# Antibody Fv variants against a CoA-binding protein

The target was a CoA-binding protein from the Bacteroidota/Chlorobiota group.

Target sequence: MEKEHKTKKTLVLGGSINPGRYANKAIRKLRSYGHTVVSVGNKEGTVEDVVIRKGTPFFNDLHTITVYLSAKNQKQYYDYLIGMQPERIVFNPGAENQELAELARKNNIEVIEYCTLILLDTHTF

Starting Fv, numbered sequentially along each chain: VH: QVQLVQSGAEVKKPGASVKVSCKASGYSFIFYEINWMRQAPGQGLEWMGWILPLNGKTTYADKFQGRVTFTLDTSISTAYMELSRLRSDDTAVYYCARPPYVEDEDEYWGQGTLVTVSS VL: DVVMTQSPLSLPVTLGQPASISCRSSQSRLDDPFAALVHWYLQKPGQSPQLLIYLDSGRASGVPDRFSGSGSGTDFTLKISRVEAEDVGVYYCMQIYDGIYTFGQGTKLEIK

The predicted pose of the binder on its target:
């Protein structure tokens, strides 16, 4: 693994213990690139050294939130995500949400609509 | 609006090949698998395999290995299923489908393509 | 190879009454409690299949809450709390394991 210039503490929203899911692959790949990862999902579990928690536990010093939930299931998280004040929110394919993206921009949070796995593999994360 | 639109019905003779198209719109084509299923008259659903447009990777169900080929034209967001050496028991409605990327997304199916194999 | 076995294969139901469909997977998951989950589909007469339940219990968009899914291990159940005329069709369970999709044989639900 090449050394990372900058470690970006990342919340994986919609995390999954199912290795066939992109959120699971994202947790593993973020860790392989040396980022600190926290995760929230609807089912508790562990992926490598990352514990997937339920609810809205508060996390300090988030750089990035990467979203693996549909827009419908994001609605319950608006205040939570904005309140943690990440530098950016990444909306993966299928997670696009104009309403949350507008709220994020109004709160000086960068919005990225792209696949996190590709951002990681191209070293543009 | 996500849509999968398939090519029209086909009539083929035994031993021929058929190529069914599936044109996708309303989403980022390269990130989602395209699954292919079929359903013979009065029968259940059969999975034939999938292709991932991002890298062209395929998985074929064992029953169809060696007879089915999935291809793509990413410039027009279209997937193709070709089935060779057709037999009368290949008569079926053939479907393409896009599964969810995130677990709580909807799944979308094409309208189906009837392929009739008769001598 | 995974085999998905549905029961019953034919299910006549009176309008307004509950219905229950069972699906059993041949795949044991004793060492992996989070392995493959089950999806449920409805194919109404003359239509393409539509997803009803994903990952055992999640309802797809627009699916009424009278539909529910449950199960664990190798045994899964789809329940309809009150059957309506629009529920007529063939119900399929499906499991994805190791990248392979396997459908059950289908359960034809019809009104008595």
């Amino acid at each position: 693994m090449e050394k990372e210039h900058k470690t970006k503490k990342t919340l994986v929203l919609g995390g999954s213990i199912n290795p066939g899911r992109y959120a699971n692959k994202a947790i593993r790949k973020l860790r392989s690139y040396g980022h600190t990862v926290v995760s929230v999902g609807n089912k508790e579990g562990t992926v490598e050294d990352v514990v997937i928690r339920k609810g809205t536990p508060f996390f300090n010093d988030l750089h990035t939130i990467t979203v693996y939930l549909s827009a419908k299931n994001q609605k319950q998280y608006y205040d939570y995500l904005i309140g943690m004040q990440p530098e950016r929110i990444v909306f993966n394919p299928g997670a696009e949400n104009q309403e949350l993206a507008e709220l994020a921009r109004k709160n000086n949070i960068e919005v990225i609509e792209y696949c996190t796995l590709i951002l990681l593999d191209t070293h543009t994360f | 609006q996500v849509q999968l639109v398939q090519s029209g019905a086909e009539v083929k003779k035994p031993g021929a090949s058929v190529k069914v198209s599936c044109k996708a719109s309303g989403y980022s084509f390269i990130f989602y698998e395209i699954n292919w299923m079929r359903q013979a008259p009065g029968q259940g659903l059969e999975w034939m395999g999938w292709i991932l447009p991002l890298n062209g990777k395929t998985t074929y169900a064992d029953k169809f290995q060696g007879r089915v080929t999935f291809t793509l034209d990413t410039s027009i967001s279209t997937a193709y299923m070709e089935l060779s050496r057709l037999r009368s028991d290949d008569t079926a409605v053939y479907y393409c489908a896009r599964p969810p990327y995130v677990e709580d997304e909807d799944e979308y199916w094409g309208q189906g393509t009837l392929v009739t194999v008769s001598s | 190879d995974v085999v998905m076995t549905q029961s019953p294969l034919s299910l006549p139901v009176t309008l307004g009454q509950p219905a229950s469909i069972s699906c059993r997977s041949s795949q044991s998951r004793l060492d992996d409690p989070f392995a493959a989950l089950v999806h449920w589909y409805l194919q109404k007469p003359g239509q393409s299949p539509q997803l009803l339940i994903y990952l055992d219990s999640g309802r797809a968009s627009g699916v009424p809450d009278r539909f529910s899914g449950s199960g664990s291990g190798t045994d899964f159940t789809l329940k309809i709390s009150r059957v309506e005329a629009e529920d007529v069709g063939v119900y399929y369970c499906m499991q994805i394991y190791d990248g392979i999709y396997t459908f059950g044989q289908g359960t034809k639900l019809e009104i008595k």

All structures, and all gains, losses and ties in binding, were computed rather than measured.

## Step 1: light phenylalanine 34 to aspartate

Light Phe34, in CDR-L1, rested against target Ile17. On its mutation to aspartate, predicted binding improved. Asp34 only grazed target Ile17, Asn18 and Pro19, and heavy Asp104 lost contact with target Leu69, so the contacts did not explain the gain. This variant became the baseline.

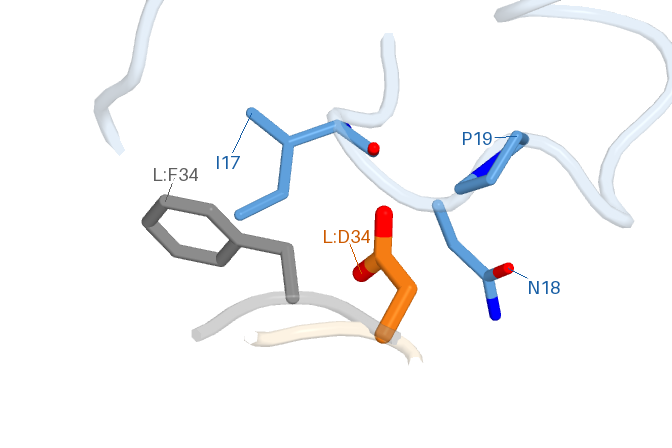
Light phenylalanine 34 (gray, overlaid on the new pose) to aspartate (orange), with target Ile17, Asn18 and Pro19 (blue). Only one of the repeated predictions is pictured each time, with dashes for its possible hydrogen bonds; the text follows the consensus of the predictions, so the two can differ.

## Step 2: heavy tyrosine 101 to tryptophan

Heavy Tyr101, in CDR-H3, lay against target Tyr22, Tyr68 and Pro93. The binder carrying tryptophan was predicted to fall far short of the baseline. No reliable pose emerged, leaving only the inference that the larger ring fitted poorly among these residues. Tyrosine stayed.

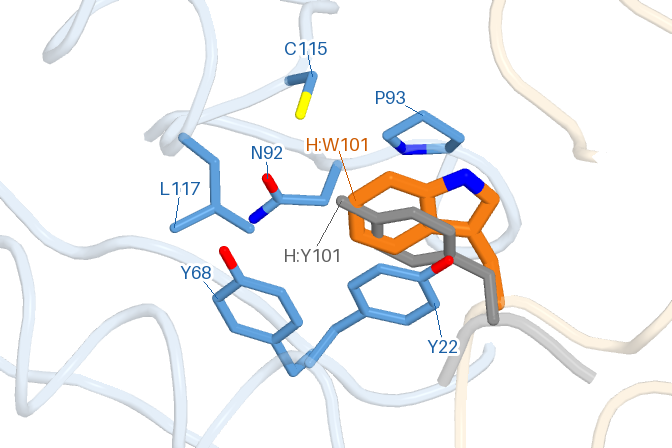
Heavy tyrosine 101 to tryptophan, with target residues including Tyr22, Tyr68 and Pro93.

## Step 3: light serine 57 to tyrosine

Light Ser57, in CDR-L2, made no consistent contact with the target. The prediction for tyrosine put binding sharply up. Tyr57 hydrogen-bonded to target Asn73, and neighbouring light Asp56 gained a salt bridge to target Arg21. The longer side chain probably spanned a gap that serine could not, and the mutation joined the baseline.

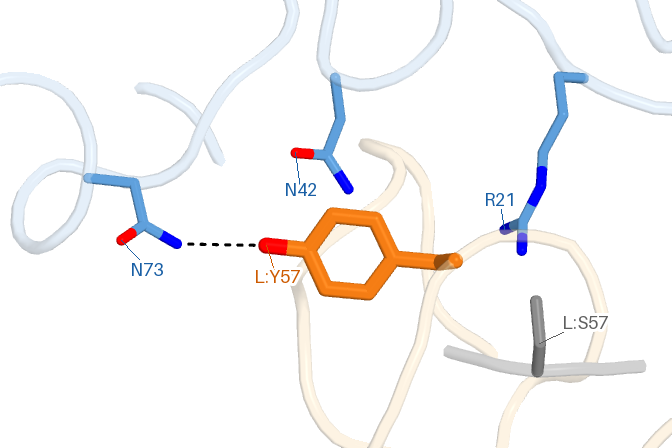
Light serine 57 to tyrosine, overlaid, with target Arg21, Asn42 and Asn73.

## Step 4: light leucine 37 to aspartate

Light Leu37, in CDR-L1, touched target Asn18 and Gly20. With aspartate, computed binding came out weaker than the baseline. Asp37 hydrogen-bonded to target Asn18 and paired with target Lys43, and CDR-H3 added contacts, but both bonds gained in step 3 disappeared. Satisfying the short carboxylate may have drawn CDR-L2 out of position. Leucine was kept.

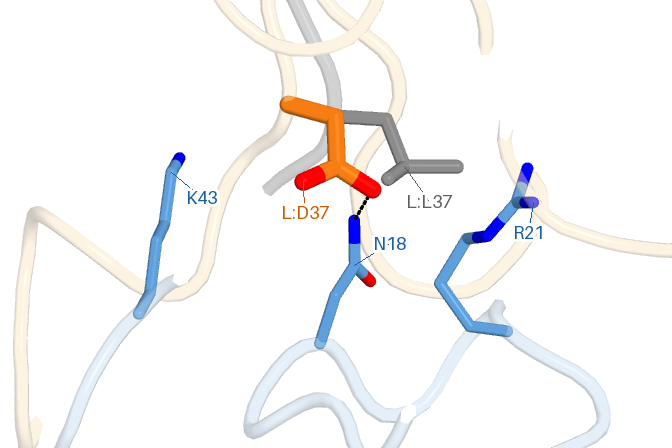
Light leucine 37 to aspartate, overlaid, with target Asn18, Arg21 and Lys43.

## Step 5: light isoleucine 96 to aspartate

Light Ile96, in CDR-L3, had no lasting partner on the target. On the change to aspartate, predicted binding improved, and the mutation was carried forward. Asp96 had no partner either, so any benefit was presumably indirect, perhaps through loop shape or overall charge.

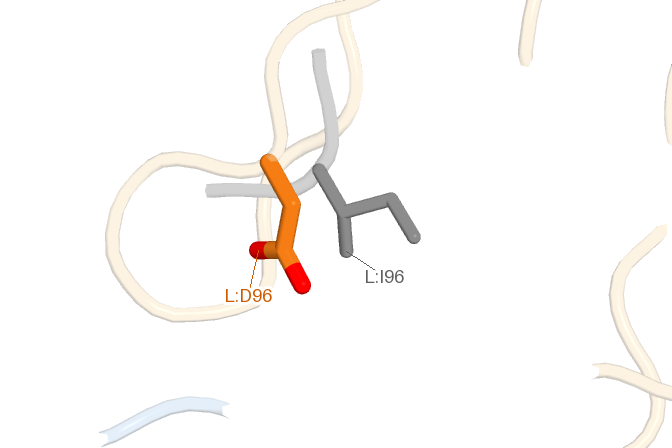
Light isoleucine 96 to aspartate, with no target residue near enough to draw.

## Step 6: light tyrosine 54 to arginine

Light Tyr54, a framework residue, brushed target Arg21. The arginine variant roughly matched the baseline in modelled binding and was not adopted. Arg54 put a positive charge near target Arg21, apparently at little cost, perhaps because both side chains were flexible.

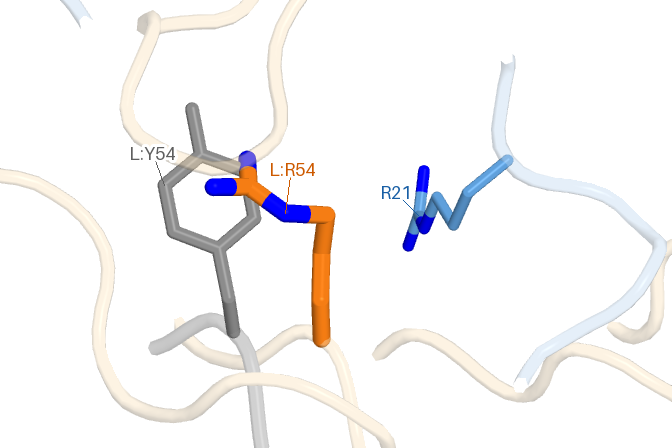
Light tyrosine 54 to arginine, with target Arg21.

## Step 7: heavy tyrosine 101 to methionine

Methionine replaced the ring of heavy Tyr101, which met target Tyr22, Tyr68 and Pro93. The prediction put binding steeply down. Met101 still reached Tyr22 and Pro93 but not Tyr68, while heavy Glu103 changed partners and heavy Glu105 left target Gly94. A flexible chain seemed a poor substitute for a flat aromatic face, and tyrosine remained.

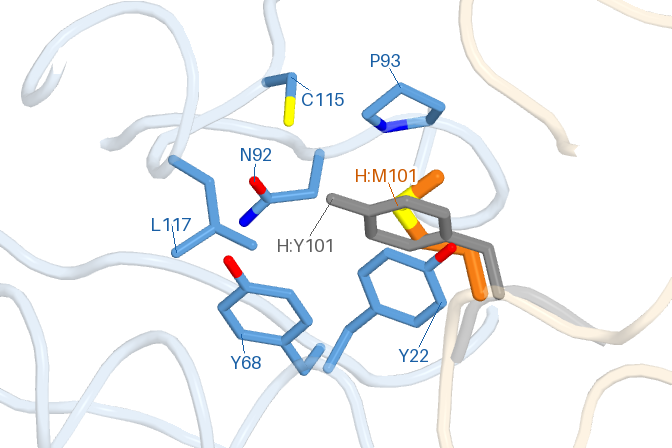
Heavy tyrosine 101 to methionine, with target residues including Tyr22, Tyr68 and Pro93.

## Step 8: heavy tyrosine 101 to valine

Heavy Tyr101, against the same target tyrosines and proline, was next changed to valine. Computed binding came out far weaker than the baseline, which stood. Val101 touched only target Tyr22, suggesting that a short hydrophobic group could not fill the site.

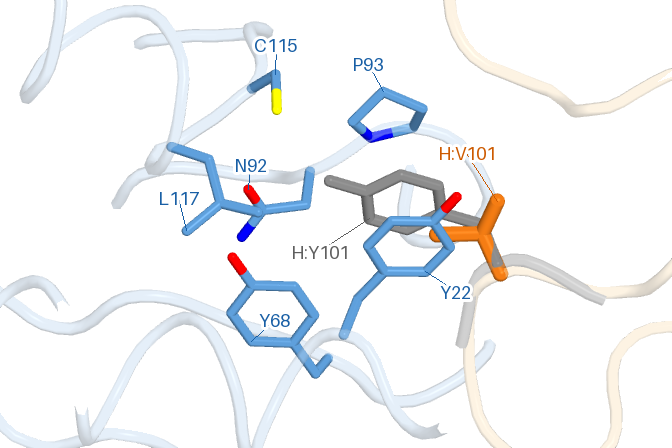
Heavy tyrosine 101 to valine, with target residues including Tyr22, Tyr68 and Pro93.

## Step 9: heavy glutamate 105 to serine

Heavy Glu105, in CDR-H3, leaned on target Gly94. On its replacement by serine, predicted binding suffered badly. Ser105 held no stable contact. Despite some new contacts elsewhere, heavy Asp104 lost its bond to the backbone of target Ser70, and light Asp56 its salt bridge to target Arg21. Glutamate, which was retained, may have steadied the wider interface.

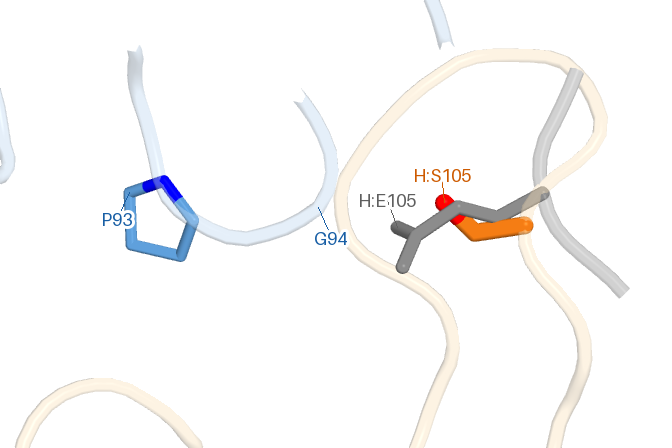
Heavy glutamate 105 to serine, with target Pro93 and Gly94.

## Step 10: heavy tyrosine 101 to threonine

Heavy Tyr101, the partner of target Tyr22, Tyr68 and Pro93, was mutated to threonine. This binder was predicted to underperform the baseline by a wide margin and was dropped. Its pose was too uncertain to assign contacts, but a small polar side chain probably could not replace the ring's packing.

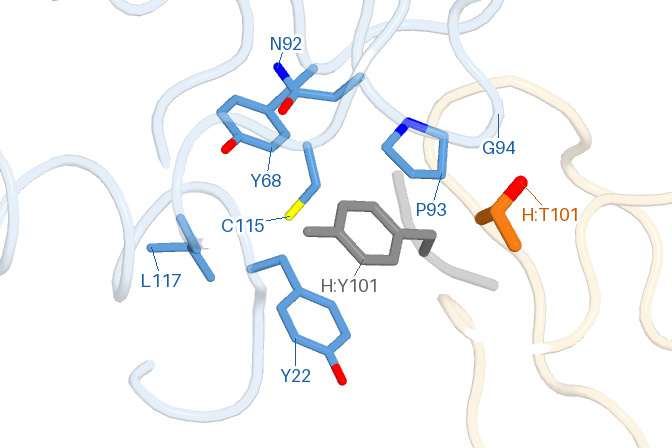
Heavy tyrosine 101 to threonine, overlaid on the earlier pose, with target residues including Tyr22, Tyr68 and Pro93.

## Step 11: light tyrosine 101 to phenylalanine

The light chain's Tyr101, in CDR-L3, did not steadily engage the target. The prediction for phenylalanine was essentially flat. Phe101 did not engage it either, so the hydroxyl likely mattered little. The baseline was unchanged.

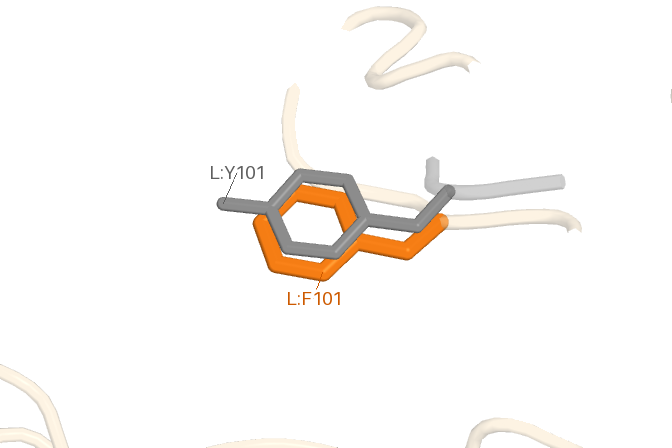
Light tyrosine 101 to phenylalanine, with no target residue near enough to draw.

## Step 12: heavy aspartate 104 to glycine

Heavy Asp104, in CDR-H3, sat against target Ser70 and Asn73, hydrogen-bonding to both side chains and to the Ser70 backbone. With glycine, computed binding came out far stronger than the baseline.

Gly104 only skimmed those residues, but other heavy-chain contacts formed: Glu33 with target Tyr22, Val102 with target Ala95, and a hydrogen bond from Glu103, which left target Arg21, to target Asn42. Glycine's small size and backbone freedom may have let the loop settle better, outweighing the lost bonds. The mutation entered the baseline.

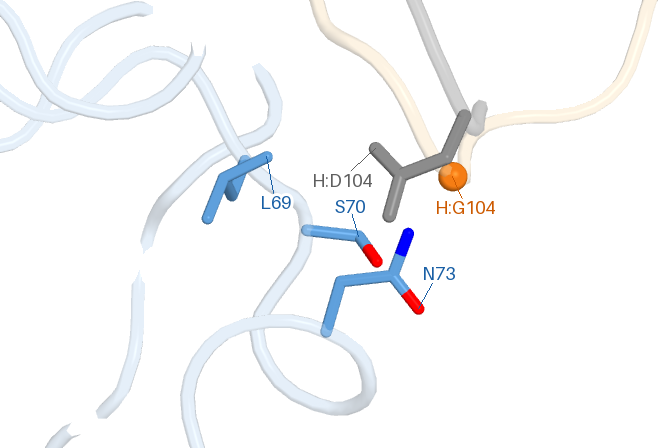
Heavy aspartate 104 to glycine, with target Leu69, Ser70 and Asn73.

## Step 13: light aspartate 56 to glutamate

Light Asp56, in CDR-L2, now hydrogen-bonded to target Asn18 as well as pairing with target Arg21. On lengthening it to glutamate, predicted binding suffered. Glu56 kept the charge but neither interaction, suggesting that the extra methylene misplaced the carboxylate. Aspartate stayed.

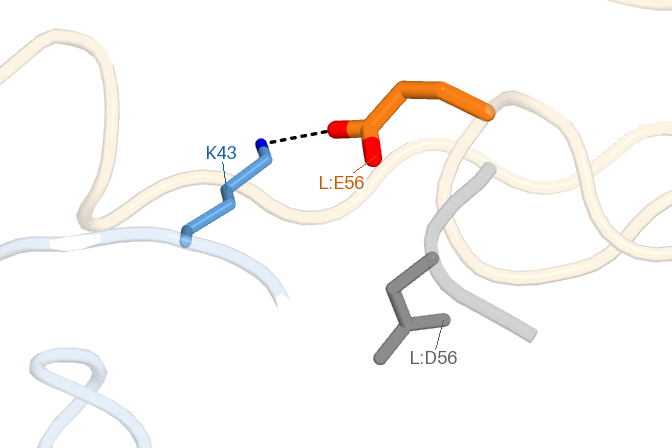
Light aspartate 56 to glutamate, overlaid, with target Lys43.

## Step 14: light aspartate 56 to isoleucine

Light Asp56, bonded to target Asn18 and Arg21, was then changed to isoleucine. This binder trailed the baseline greatly in modelled binding and was set aside. Ile56 found no steady partner, heavy Glu33 parted from target Tyr22, and light Ala35 from target Ile17. Losing the charge as well as the bonds may explain why it fared worse than glutamate.

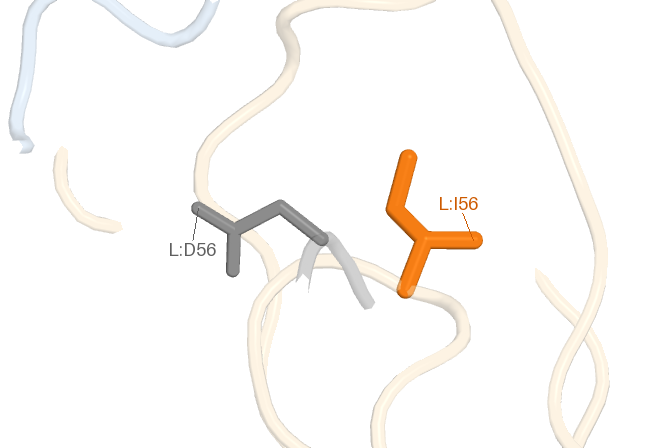
Light aspartate 56 to isoleucine, overlaid, with no target residue near enough to draw.

## Step 15: light leucine 37 to glutamate

In this baseline, light Leu37 touched target Asn18, Gly20 and Arg21. The prediction for glutamate left binding about level. Glu37 hydrogen-bonded to Asn18 and formed a salt bridge with Arg21, but among other shifts light Asp56 lost its own bond to Asn18, and CDR-H1 lost some packing. Gains and losses plausibly cancelled, and leucine remained.

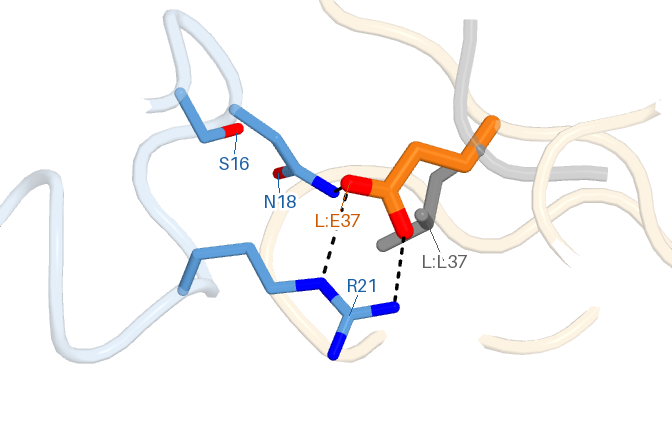
Light leucine 37 to glutamate, overlaid, with target Ser16, Asn18 and Arg21.

## Step 16: light leucine 37 to serine

Serine took the place of light Leu37 beside target Asn18, Gly20 and Arg21. Computed binding came out about equal to the baseline, which was kept. Ser37 and the backbone of light Ala35 hydrogen-bonded to target Asn18, while light Asp56 traded its target partners for Lys43. New polar contacts apparently made up for the lost packing.

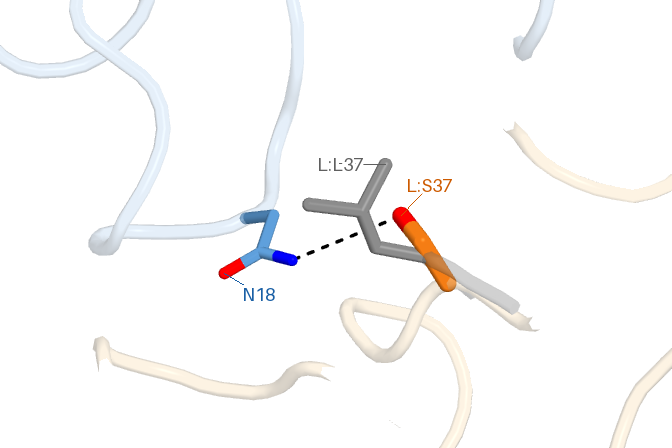
Light leucine 37 to serine, overlaid, with target Asn18.

## Step 17: heavy glycine 104 to threonine

Heavy Gly104 made only glancing contact with target Ser70 and Asn73. On its mutation to threonine, predicted binding suffered severely. Thr104 hydrogen-bonded to both, yet heavy Glu33 lost its packing against target Tyr22, and heavy Glu103 its bond to target Asn42. As with aspartate, a side chain here seemed to gain local bonds at the expense of the overall fit. Glycine stayed.

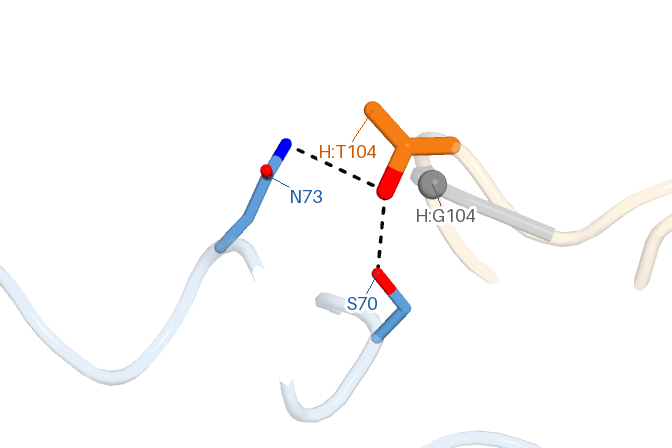
Heavy glycine 104 to threonine, with target Ser70 and Asn73.

## The resulting design

The best of the series was the step 12 variant, combining light Asp34, Tyr57 and Asp96 with heavy Gly104. It was predicted to bind far better than the start, with a confidently modelled interface.

Final Fv: VH: QVQLVQSGAEVKKPGASVKVSCKASGYSFIFYEINWMRQAPGQGLEWMGWILPLNGKTTYADKFQGRVTFTLDTSISTAYMELSRLRSDDTAVYYCARPPYVEGEDEYWGQGTLVTVSS VL: DVVMTQSPLSLPVTLGQPASISCRSSQSRLDDPDAALVHWYLQKPGQSPQLLIYLDYGRASGVPDRFSGSGSGTDFTLKISRVEAEDVGVYYCMQDYDGIYTFGQGTKLEIK

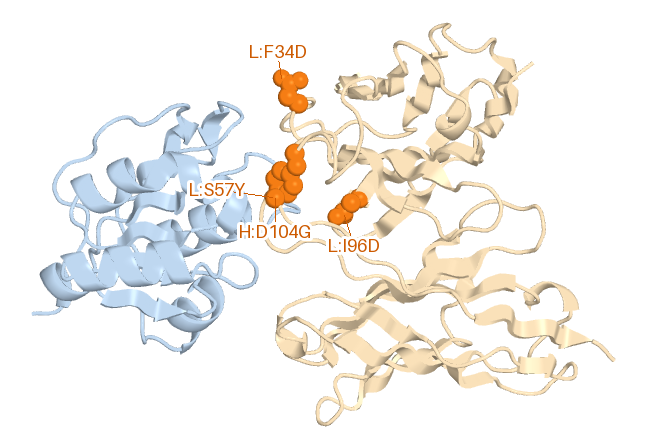
The final complex, with the target pale blue, the binder pale orange and the mutated side chains as orange spheres.

## What the predictions favored

In the heavy chain, the predictions favored tyrosine at 101 against target Tyr22, Tyr68 and Pro93, glycine at 104, and glutamate at 105 beside target Gly94. Between them, Val102 supplied hydrophobic packing and Glu103 bonded backbone to backbone with target Tyr68 and Ser70. Heavy Phe31, Tyr32 and Leu54 covered the target patch around Pro93 and Ile118, and heavy Glu33 bonded to target Tyr22, though these supporting positions were never varied.

In the light chain, they favored aspartate at 56 for target Asn18 and Arg21, and tyrosine at 57, which ended up against target Arg21 rather than bonded to Asn73. Aspartates at 34 and 96 helped for unclear reasons. Position 37 accepted leucine, glutamate or serine, while aspartate fared worse on an earlier baseline.

The predictions argued against replacing heavy Tyr101, shortening heavy Glu105 to serine, placing aspartate or threonine at heavy 104, and lengthening or removing the acid at light 56. Added hydrogen bonds and salt bridges did not ensure better predicted binding when existing contacts were lost in exchange.